# Reading a minibinder's interface with ribosomal protein bS6

The starting design is an 88-residue helical minibinder that lays its second helix across the β-strands of its target, small ribosomal subunit protein bS6 from an unclassified member of candidate division Zixibacteria.

Target sequence: MEQKEVIGGEKLRIYETIFVLDPSLDEHAIQKEIEKVEQLIINHQGRIIKNEKWGMKKFAYPIKKKLQGYYTLVYFEGAGNIPTELERSYELNESCLRYLTVVSEEKGKQPEGEENKEVVKTNASPSE

Starting binder: SRRRRMGKRFLRAMERVEGLEMSREQRLDLHEIAAAALAKGQLDKPDVVLAPIRAVFGDRLDPELERRLEAAVRRFIEENLDEIRANQ

Modelled complex:
């Protein structure tokens, strides 16, 4: 039972997007920002697979006046234009300190709620 | 943006370093370090790039892994030098 999904002639891929919000935001504002990210994905015909709220975490090094931020990781499936639209949105968002969107290396995902785990699958080469 | 693309290219190069395991947070850190260095006109300076990278991994780098990481950073810069300088 092989699942191959192609919509509109474009390949669907699983992506991971991680974004870090300003620590001065309260819980309500953080939730609103997360919902904006999810809605952007949905508006571009993407599908949310999983949302992992990592919470407030200290940075490994100083980032312009900030020592910590609120981390969220979202897994989604969609066409390749979604990462571009996400990054454009993040760049315009002054509450978003850092972000990265990449193709997910594995369907199994990293363990949830990790804060001190360094488990990274290094061979995600599905092109055979 | 050109800076974000270079950051992703840098991250992919670091992912190929043998024995270097990275959390998703550390991957975000490496991407941002390279993108920021390019924005400041400093990505072609290995020491500027390596200092924050060493902070990302801290004491987890044994000497051999640290040497491989430094070599990978220098190789990345050498292999991409023309494009780095064109975008700085």
């Amino acid at each position: 039972m092989e699942q191959k999904e192609v919509i509109g002639g474009e390949k669907l891929r699983i992506y991971e997007t991680i974004f870090v919000l300003d620590p001065s935001l309260d819980e309500h504002a953080i939730q609103k920002e997360i919902e904006k990210v999810e809605q952007l994905i949905i508006n571009h015909q993407g599908r949310i697979i999983k949302n992992e709220k990592w919470g407030m975490k200290k940075f490994a090094y100083p980032i312009k006046k900030k020592l910590q931020g609120y981390y969220t990781l979202v897994y989604f499936e969609g066409a390749g234009n979604i990462p571009t639209e996400l990054e454009r949105s993040y760049e315009l968002n002054e509450s978003c300190l850092r972000y990265l969107t990449v193709v997910s290396e594995e369907k199994g995902k990293q363990p949830e709620g990790e804060e001190n785990k360094e488990v990274v699958k290094t061979n995600a080469s599905p092109s055979e | 943006s050109r800076r974000r693309r270079m950051g992703k290219r840098f991250l992919r190069a670091m992912e190929r370093v043998e024995g270097l395991e990275m959390s998703r947070e550390q991957r975000l850190d490496l991407h941002e370090i390279a993108a920021a260095a390019l924005a400041k006109g400093q990505l072609d300076k290995p020491d500027v790039v390596l200092a924050p990278i060493r902070a990302v991994f801290g004491d987890r780098l044994d000497p051999e892994l640290e040497r491989r990481l430094e070599a990978a950073v220098r190789r990345f810069i050498e292999e991409n030098l023309d494009e780095i300088r064109a975008n700085q």

In the middle of the interface, binder Leu28 nestles among target Ile18, Arg98, Tyr99 and Leu100. Around it, binder Lys8, Arg24, Glu25 and Asp29 form salt bridges with target Glu87, Glu16, Lys57 and Arg98, respectively. Binder Ile33 and Val56 lean against Tyr61 in a target loop.

Every structure and outcome here is computed, and none is measured. Each design makes its swaps in the incumbent, the best binder so far, and they carry forward only if it wins.

## 1. p.Asp29Arg

Can p.Asp29Arg out-bind the incumbent, our starting design?

Prediction: No, it falls far short. Asp29, in helix 2, touches target Tyr61 and pairs with target Arg98. With arginine, no reliable binding arrangement emerges, plausibly because two positive charges would now face each other.

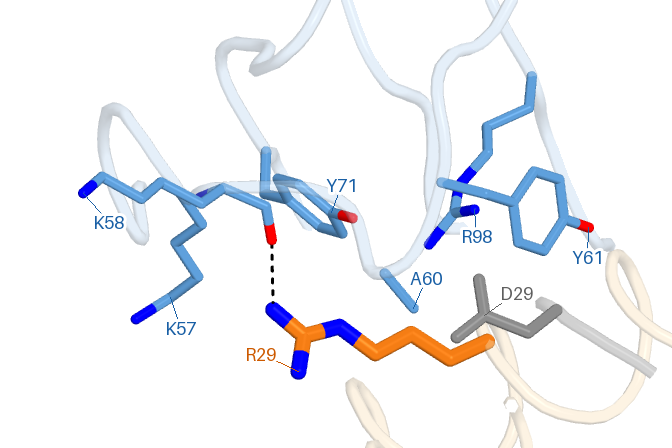
The p.Asp29Arg site near target Tyr61 and Arg98, with the old side chain gray, the new one orange and target residues blue. Throughout, dashed lines are the polar contacts of just the one model drawn; the discussion ignores those that don't recur across predictions.

## 2. p.Glu21Ile

True or false: p.Glu21Ile costs the binder some of its binding.

Prediction: False; binding is retained. Position 21 lies in a binder loop, where neither glutamate nor the hydrophobic isoleucine keeps up any contact with the target.

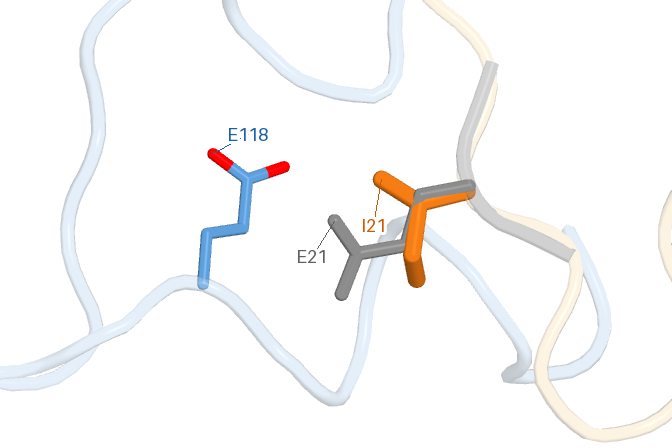
The p.Glu21Ile swap, shown with target Glu118.

## 3. p.Glu21Met

Does the p.Glu21Met variant bind less well than the incumbent?

Prediction: No, about as well. Methionine is longer and more flexible than isoleucine, yet it too finds no lasting partner.

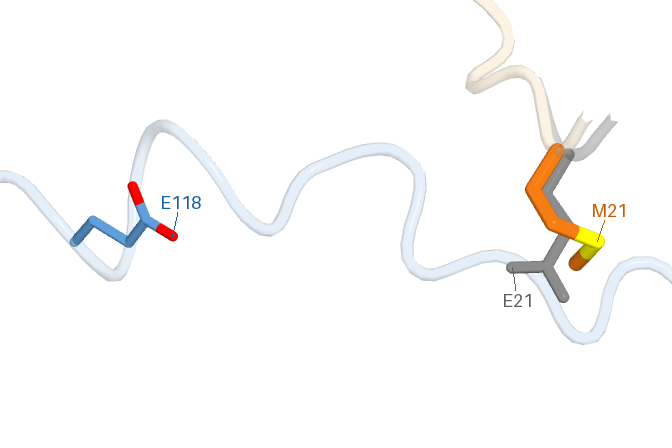
The p.Glu21Met swap, shown with target Glu118.

## 4. p.Glu21Pro

Can p.Glu21Pro beat the incumbent?

Prediction: No, it ties. Proline restricts the loop's backbone and also stays clear of the target. Binder Glu32 loses touch with target Arg98 at no evident cost. Glu21 stays.

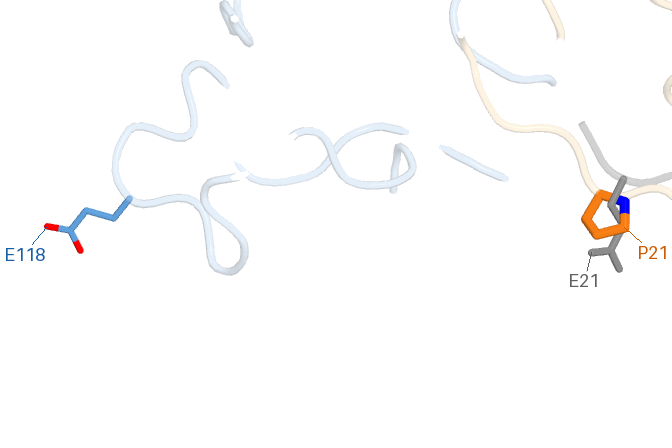
The p.Glu21Pro swap, shown with target Glu118.

## 5. p.Glu32Ser

True or false: p.Glu32Ser weakens binding.

Prediction: False; it gains binding and becomes the incumbent. Both glutamate and serine rest against target Arg98 from helix 2, so the contacts alone do not explain the gain. The binder does resettle, and a smaller side chain may give it room to do so.

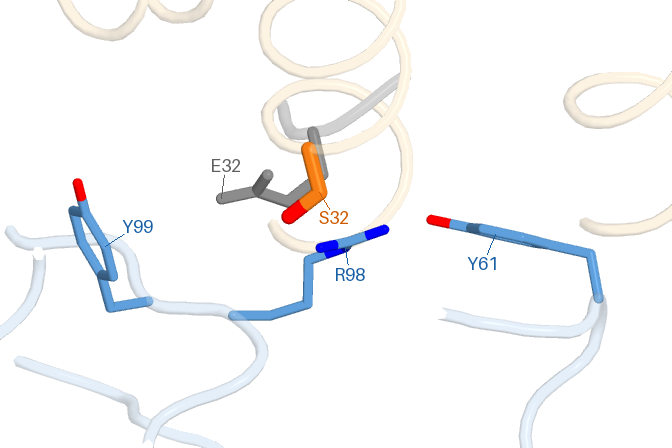
The p.Glu32Ser swap beside target Tyr61, Arg98 and Tyr99.

## 6. p.Ser23Leu and p.Glu25Tyr

Does a variant with p.Ser23Leu and p.Glu25Tyr bind less well than the incumbent?

Prediction: Yes, far less well. Binder loop position 23 has no stable contact before or after. In helix 2, Tyr25 gives up glutamate's salt bridge and lies against target Trp54, Lys57 and Tyr71. The binder moves, pulling its Asp29 and Val56 off target Tyr61. The ring may be too bulky, but we cannot separate the two swaps.

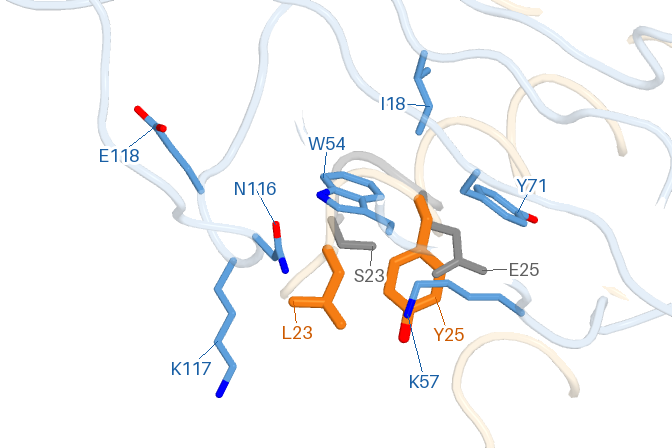
The p.Glu25Tyr and p.Ser23Leu swaps, with target Ile18, Trp54, Lys57 and Tyr71.

## 7. p.Lys8Tyr and p.Glu25Ile

Can p.Lys8Tyr with p.Glu25Ile out-bind the incumbent?

Prediction: Yes, it can, and both swaps carry forward. In helix 1, Tyr8 replaces lysine's salt bridge to target Glu87 with a hydrogen bond and close packing, while still reaching target Leu100 and the Thr101 backbone. Ile25 sheds the salt bridge to target Lys57 but still touches it and Tyr71, and adds Trp54 as the binder readjusts. A compact hydrophobic group plausibly suits those rings and lysine's carbon chain, though neither swap can claim the gain alone.

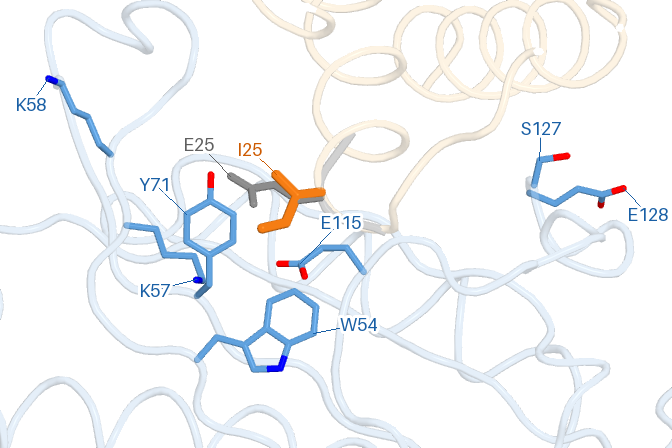
The p.Glu25Ile swap beside target Trp54, Lys57 and Tyr71.

## 8. p.Arg27Val and p.Val56Phe

True or false: p.Arg27Val with p.Val56Phe costs binding.

Prediction: True, a great deal is lost. Arg27, in helix 2, only grazes target Leu100 and Val102, while Val56, in helix 3, meets target Tyr61. The variant has no dependable placement. Phenylalanine might crowd that tyrosine, or losing the arginine might be responsible.

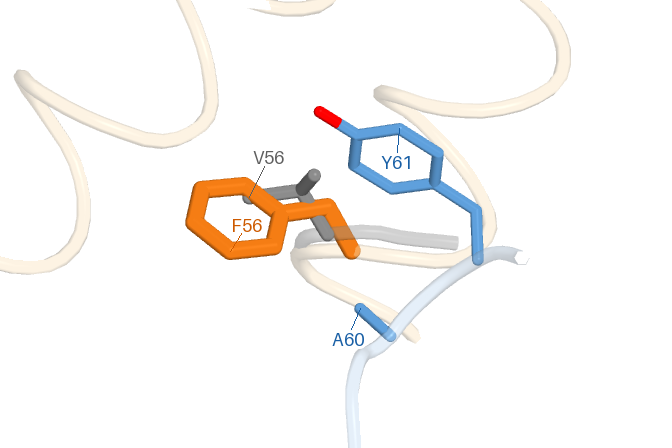
The p.Val56Phe swap near target Ala60 and Tyr61, with the variant overlaid on the earlier design's pose.

## 9. p.Leu28Lys

Does the p.Leu28Lys variant bind less well than the incumbent?

Prediction: Yes, much less well. Leu28 now sits among target Ile18, Tyr71, Arg98 and Tyr99, and lysine yields no credible complex. Burying a positive charge in this largely nonpolar patch, beside an arginine, is probably costly.

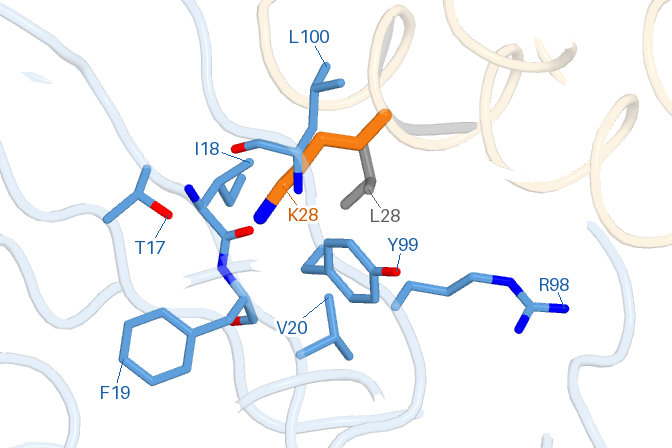
The p.Leu28Lys swap near target Ile18, Arg98 and Tyr99, with the variant overlaid on the earlier design's pose.

## 10. p.Asp29Asn

Can p.Asp29Asn outdo the incumbent?

Prediction: No, it falls short. In the incumbent, Asp29 touches target Tyr61 and makes a backbone hydrogen bond to it. Asparagine keeps the touch, but as the binder shifts, it trades that bond for one to target Arg98. Since neutral asparagine hurts and positive arginine hurt more, a negative charge seems preferred here.

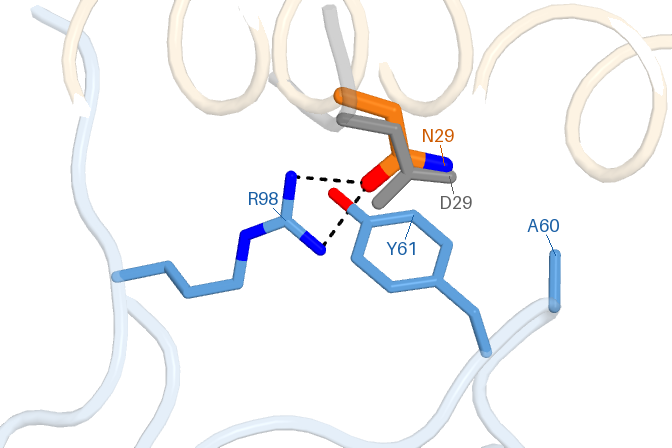
The p.Asp29Asn swap beside target Ala60, Tyr61 and Arg98.

## 11. p.His31Ile

True or false: p.His31Ile gives up some binding.

Prediction: True, and the loss is large. Isoleucine meets target Leu100 from helix 2, just as histidine does. However, the binder moves, parting its Arg4 from target Glu87 and breaking Asp29's backbone bond to target Tyr61. A branched side chain may fit poorly where a flat ring lay.

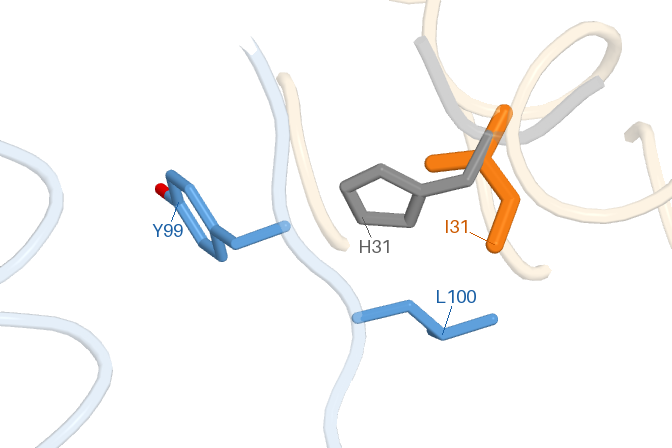
The p.His31Ile swap beside target Tyr99 and Leu100.

## 12. p.Leu28Phe and p.Ala36Asp

Does a variant with p.Leu28Phe and p.Ala36Asp bind less well than the incumbent?

Prediction: Yes, far less well. Phe28 keeps leucine's partners and adds target Val20 and Leu100. Further along helix 2, Ala36 skims target Arg98, whereas Asp36 skims target Tyr61. The binder is displaced: its Tyr8 loses the bond to target Thr101, and its Asp29 leaves target Tyr61. The larger ring may prop the interface open, though the aspartate could also contribute.

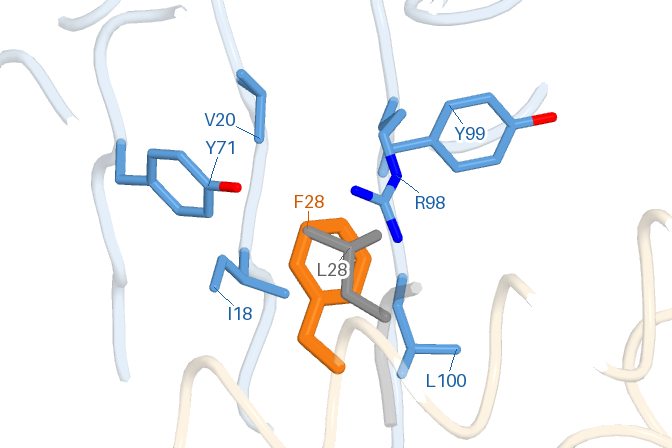
The p.Leu28Phe swap among target Ile18, Val20, Tyr71, Arg98, Tyr99 and Leu100.

## 13. p.Arg27Tyr

Can p.Arg27Tyr out-bind the incumbent?

Prediction: No, it binds less well. Arg27 brushes target Leu100 and Val102, while tyrosine brushes only Leu100 in a shifted complex. Such faint contacts do little to explain the loss.

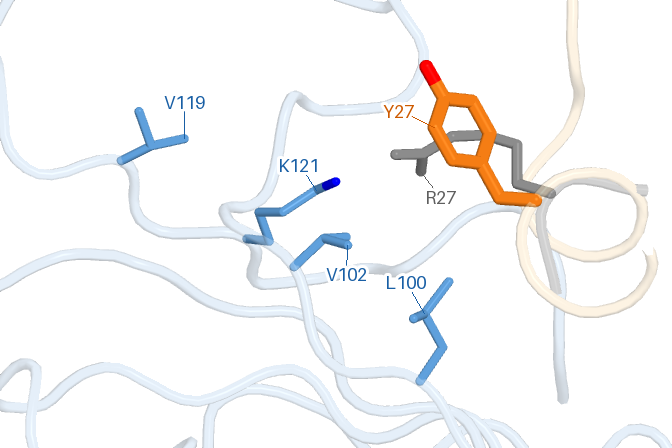
The p.Arg27Tyr swap near target Leu100 and Val102.

## 14. p.Arg12Met

True or false: p.Arg12Met costs the binder some of its hold.

Prediction: False; binding is retained. Neither side chain at this helix 1 position steadily engages the target. The binder adjusts and its Arg4 gains a hydrogen bond to the target's Tyr99 backbone, but with no clear benefit, Arg12 stays.

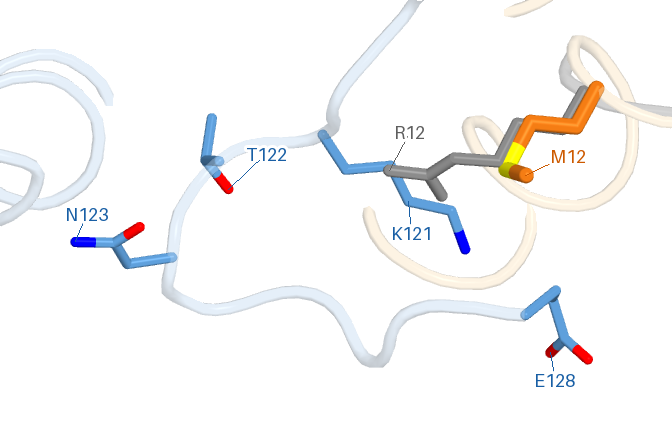
The p.Arg12Met swap, shown with target Lys121, Thr122, Asn123 and Glu128.

## 15. p.Arg27Phe

Does the p.Arg27Phe variant bind less well than the incumbent?

Prediction: Yes, by a wide margin. The binder repositions, and phenylalanine loses even arginine's light touch on target Leu100 and Val102. With both rings faring badly, this edge of the interface may prefer a flexible, charged side chain.

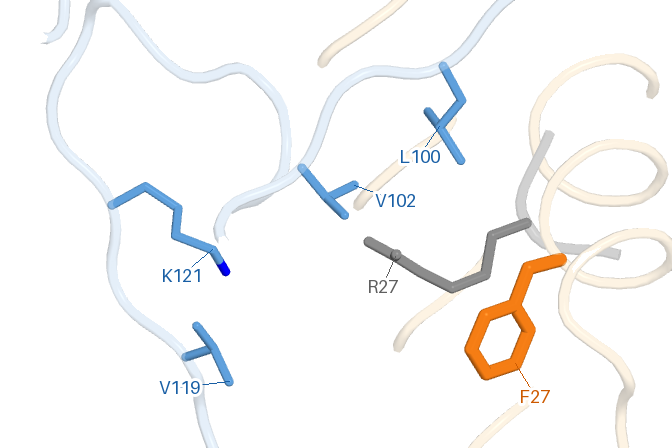
The p.Arg27Phe swap near target Leu100 and Val102.

## 16. p.Arg12Leu and p.Leu28Phe

Can p.Arg12Leu with p.Leu28Phe beat the incumbent?

Prediction: No, it falls far short, with no trustworthy docking. Binder Arg12 has no lasting target partner and tolerated methionine, whereas Leu28 is central. Suspicion therefore falls again on Phe28, although it is never tested alone.

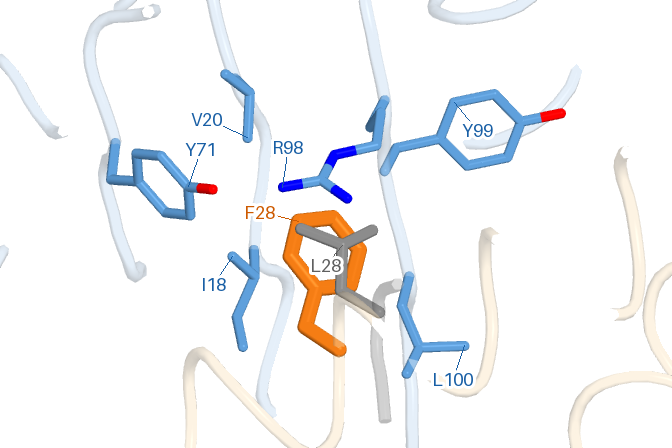
The p.Leu28Phe swap with target Ile18, Val20, Tyr71, Arg98, Tyr99 and Leu100.

## 17. p.Leu28Asn

True or false: p.Leu28Asn costs binding.

Prediction: True, much is lost, and the binder's placement becomes uncertain. Asparagine is near leucine in size, but its polar amide is probably a poor match for target Ile18, Tyr71 and Tyr99.

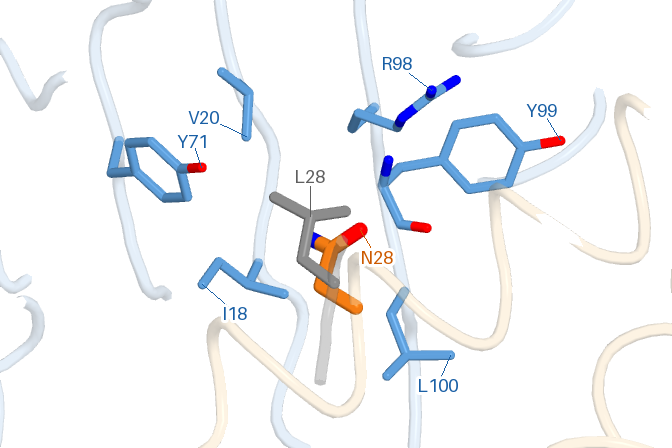
The p.Leu28Asn swap with target Ile18, Val20, Tyr71, Arg98, Tyr99 and Leu100.

## 18. p.Arg24Trp

Does the p.Arg24Trp variant bind less well than the incumbent?

Prediction: Yes, far less well. In helix 2, Arg24 lies against target Trp54, salt-bridges Glu16 and hydrogen-bonds to Tyr75. Tryptophan still meets target Trp54, hydrogen-bonds to Glu16 and adds Ile18, Leu73, Leu100 and Val102. As the binder moves, its Arg4 bonds to the target's Tyr99 backbone and its Ser32 leaves target Arg98. The wider nonpolar contact apparently cannot replace the charge pair and the bond to Tyr75.

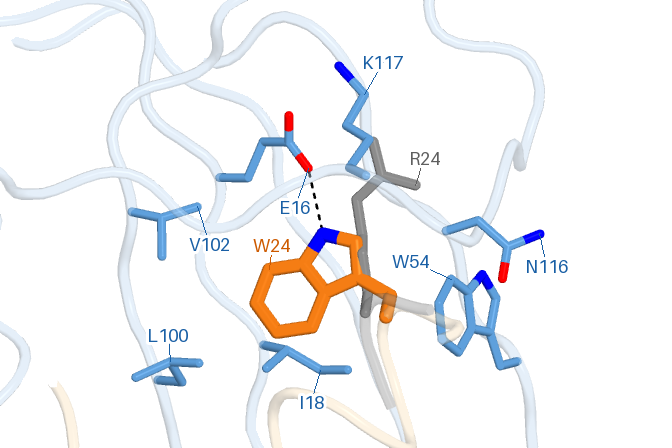
The p.Arg24Trp swap among target Glu16, Ile18, Trp54, Leu100 and Val102.

## 19. p.His31Phe

Can p.His31Phe out-bind the incumbent?

Prediction: Yes, it can, and the swap is kept. Histidine touches only target Leu100, while phenylalanine, with the binder reseated, covers Tyr99 as well. Given isoleucine's loss, a flat ring seems to matter more than hydrophobicity alone.

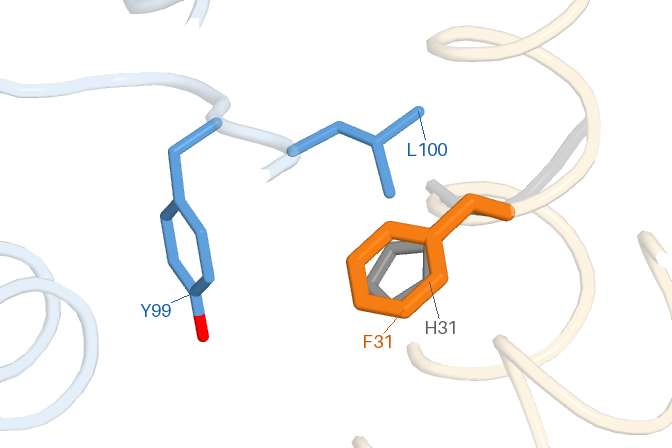
The p.His31Phe swap beside target Tyr99 and Leu100.

## What this target wants

The best design overall carries p.Lys8Tyr, p.Glu25Ile, p.His31Phe and p.Glu32Ser. Its interface is confidently modelled, and it is predicted to bind far better than the start.

Final binder: SRRRRMGYRFLRAMERVEGLEMSRIQRLDLFSIAAAALAKGQLDKPDVVLAPIRAVFGDRLDPELERRLEAAVRRFIEENLDEIRANQ

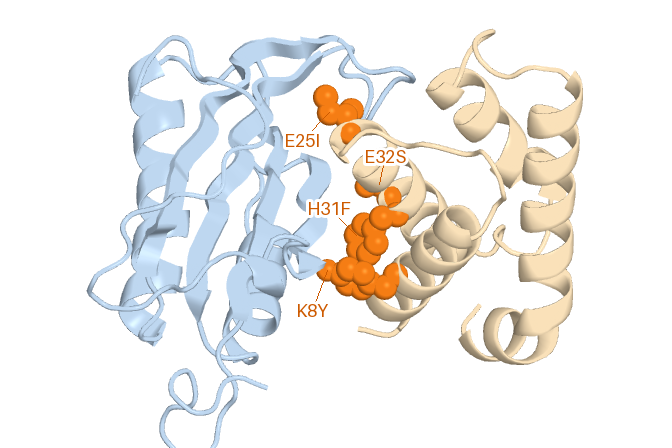
The final complex, with the target pale blue, the binder pale orange and side chains that differ from the start as orange spheres.

The predictions favor a binder whose helix 2 carries the interface: leucine at 28 in the patch around target Ile18, phenylalanine at 31 over target Tyr99 and Leu100, and a small serine at 32 beside target Arg98. They favor keeping charge at binder Arg24, which pairs with target Glu16, and at Asp29, near target Tyr61 and Arg98. Binder Arg27 is worth keeping despite its faint contacts. Tyr8 and Ile25 are favored as a pair, while binder positions 12 and 21 tolerated the single swaps tried.

They argue against polar or charged side chains at binder position 28, a neutral or positive one at 29, isoleucine at 31, and aromatic rings at 24, 27 and probably 28. On this target, extra contacts from a bulky side chain often come with weaker predicted binding, so check what the rest of the interface gives up.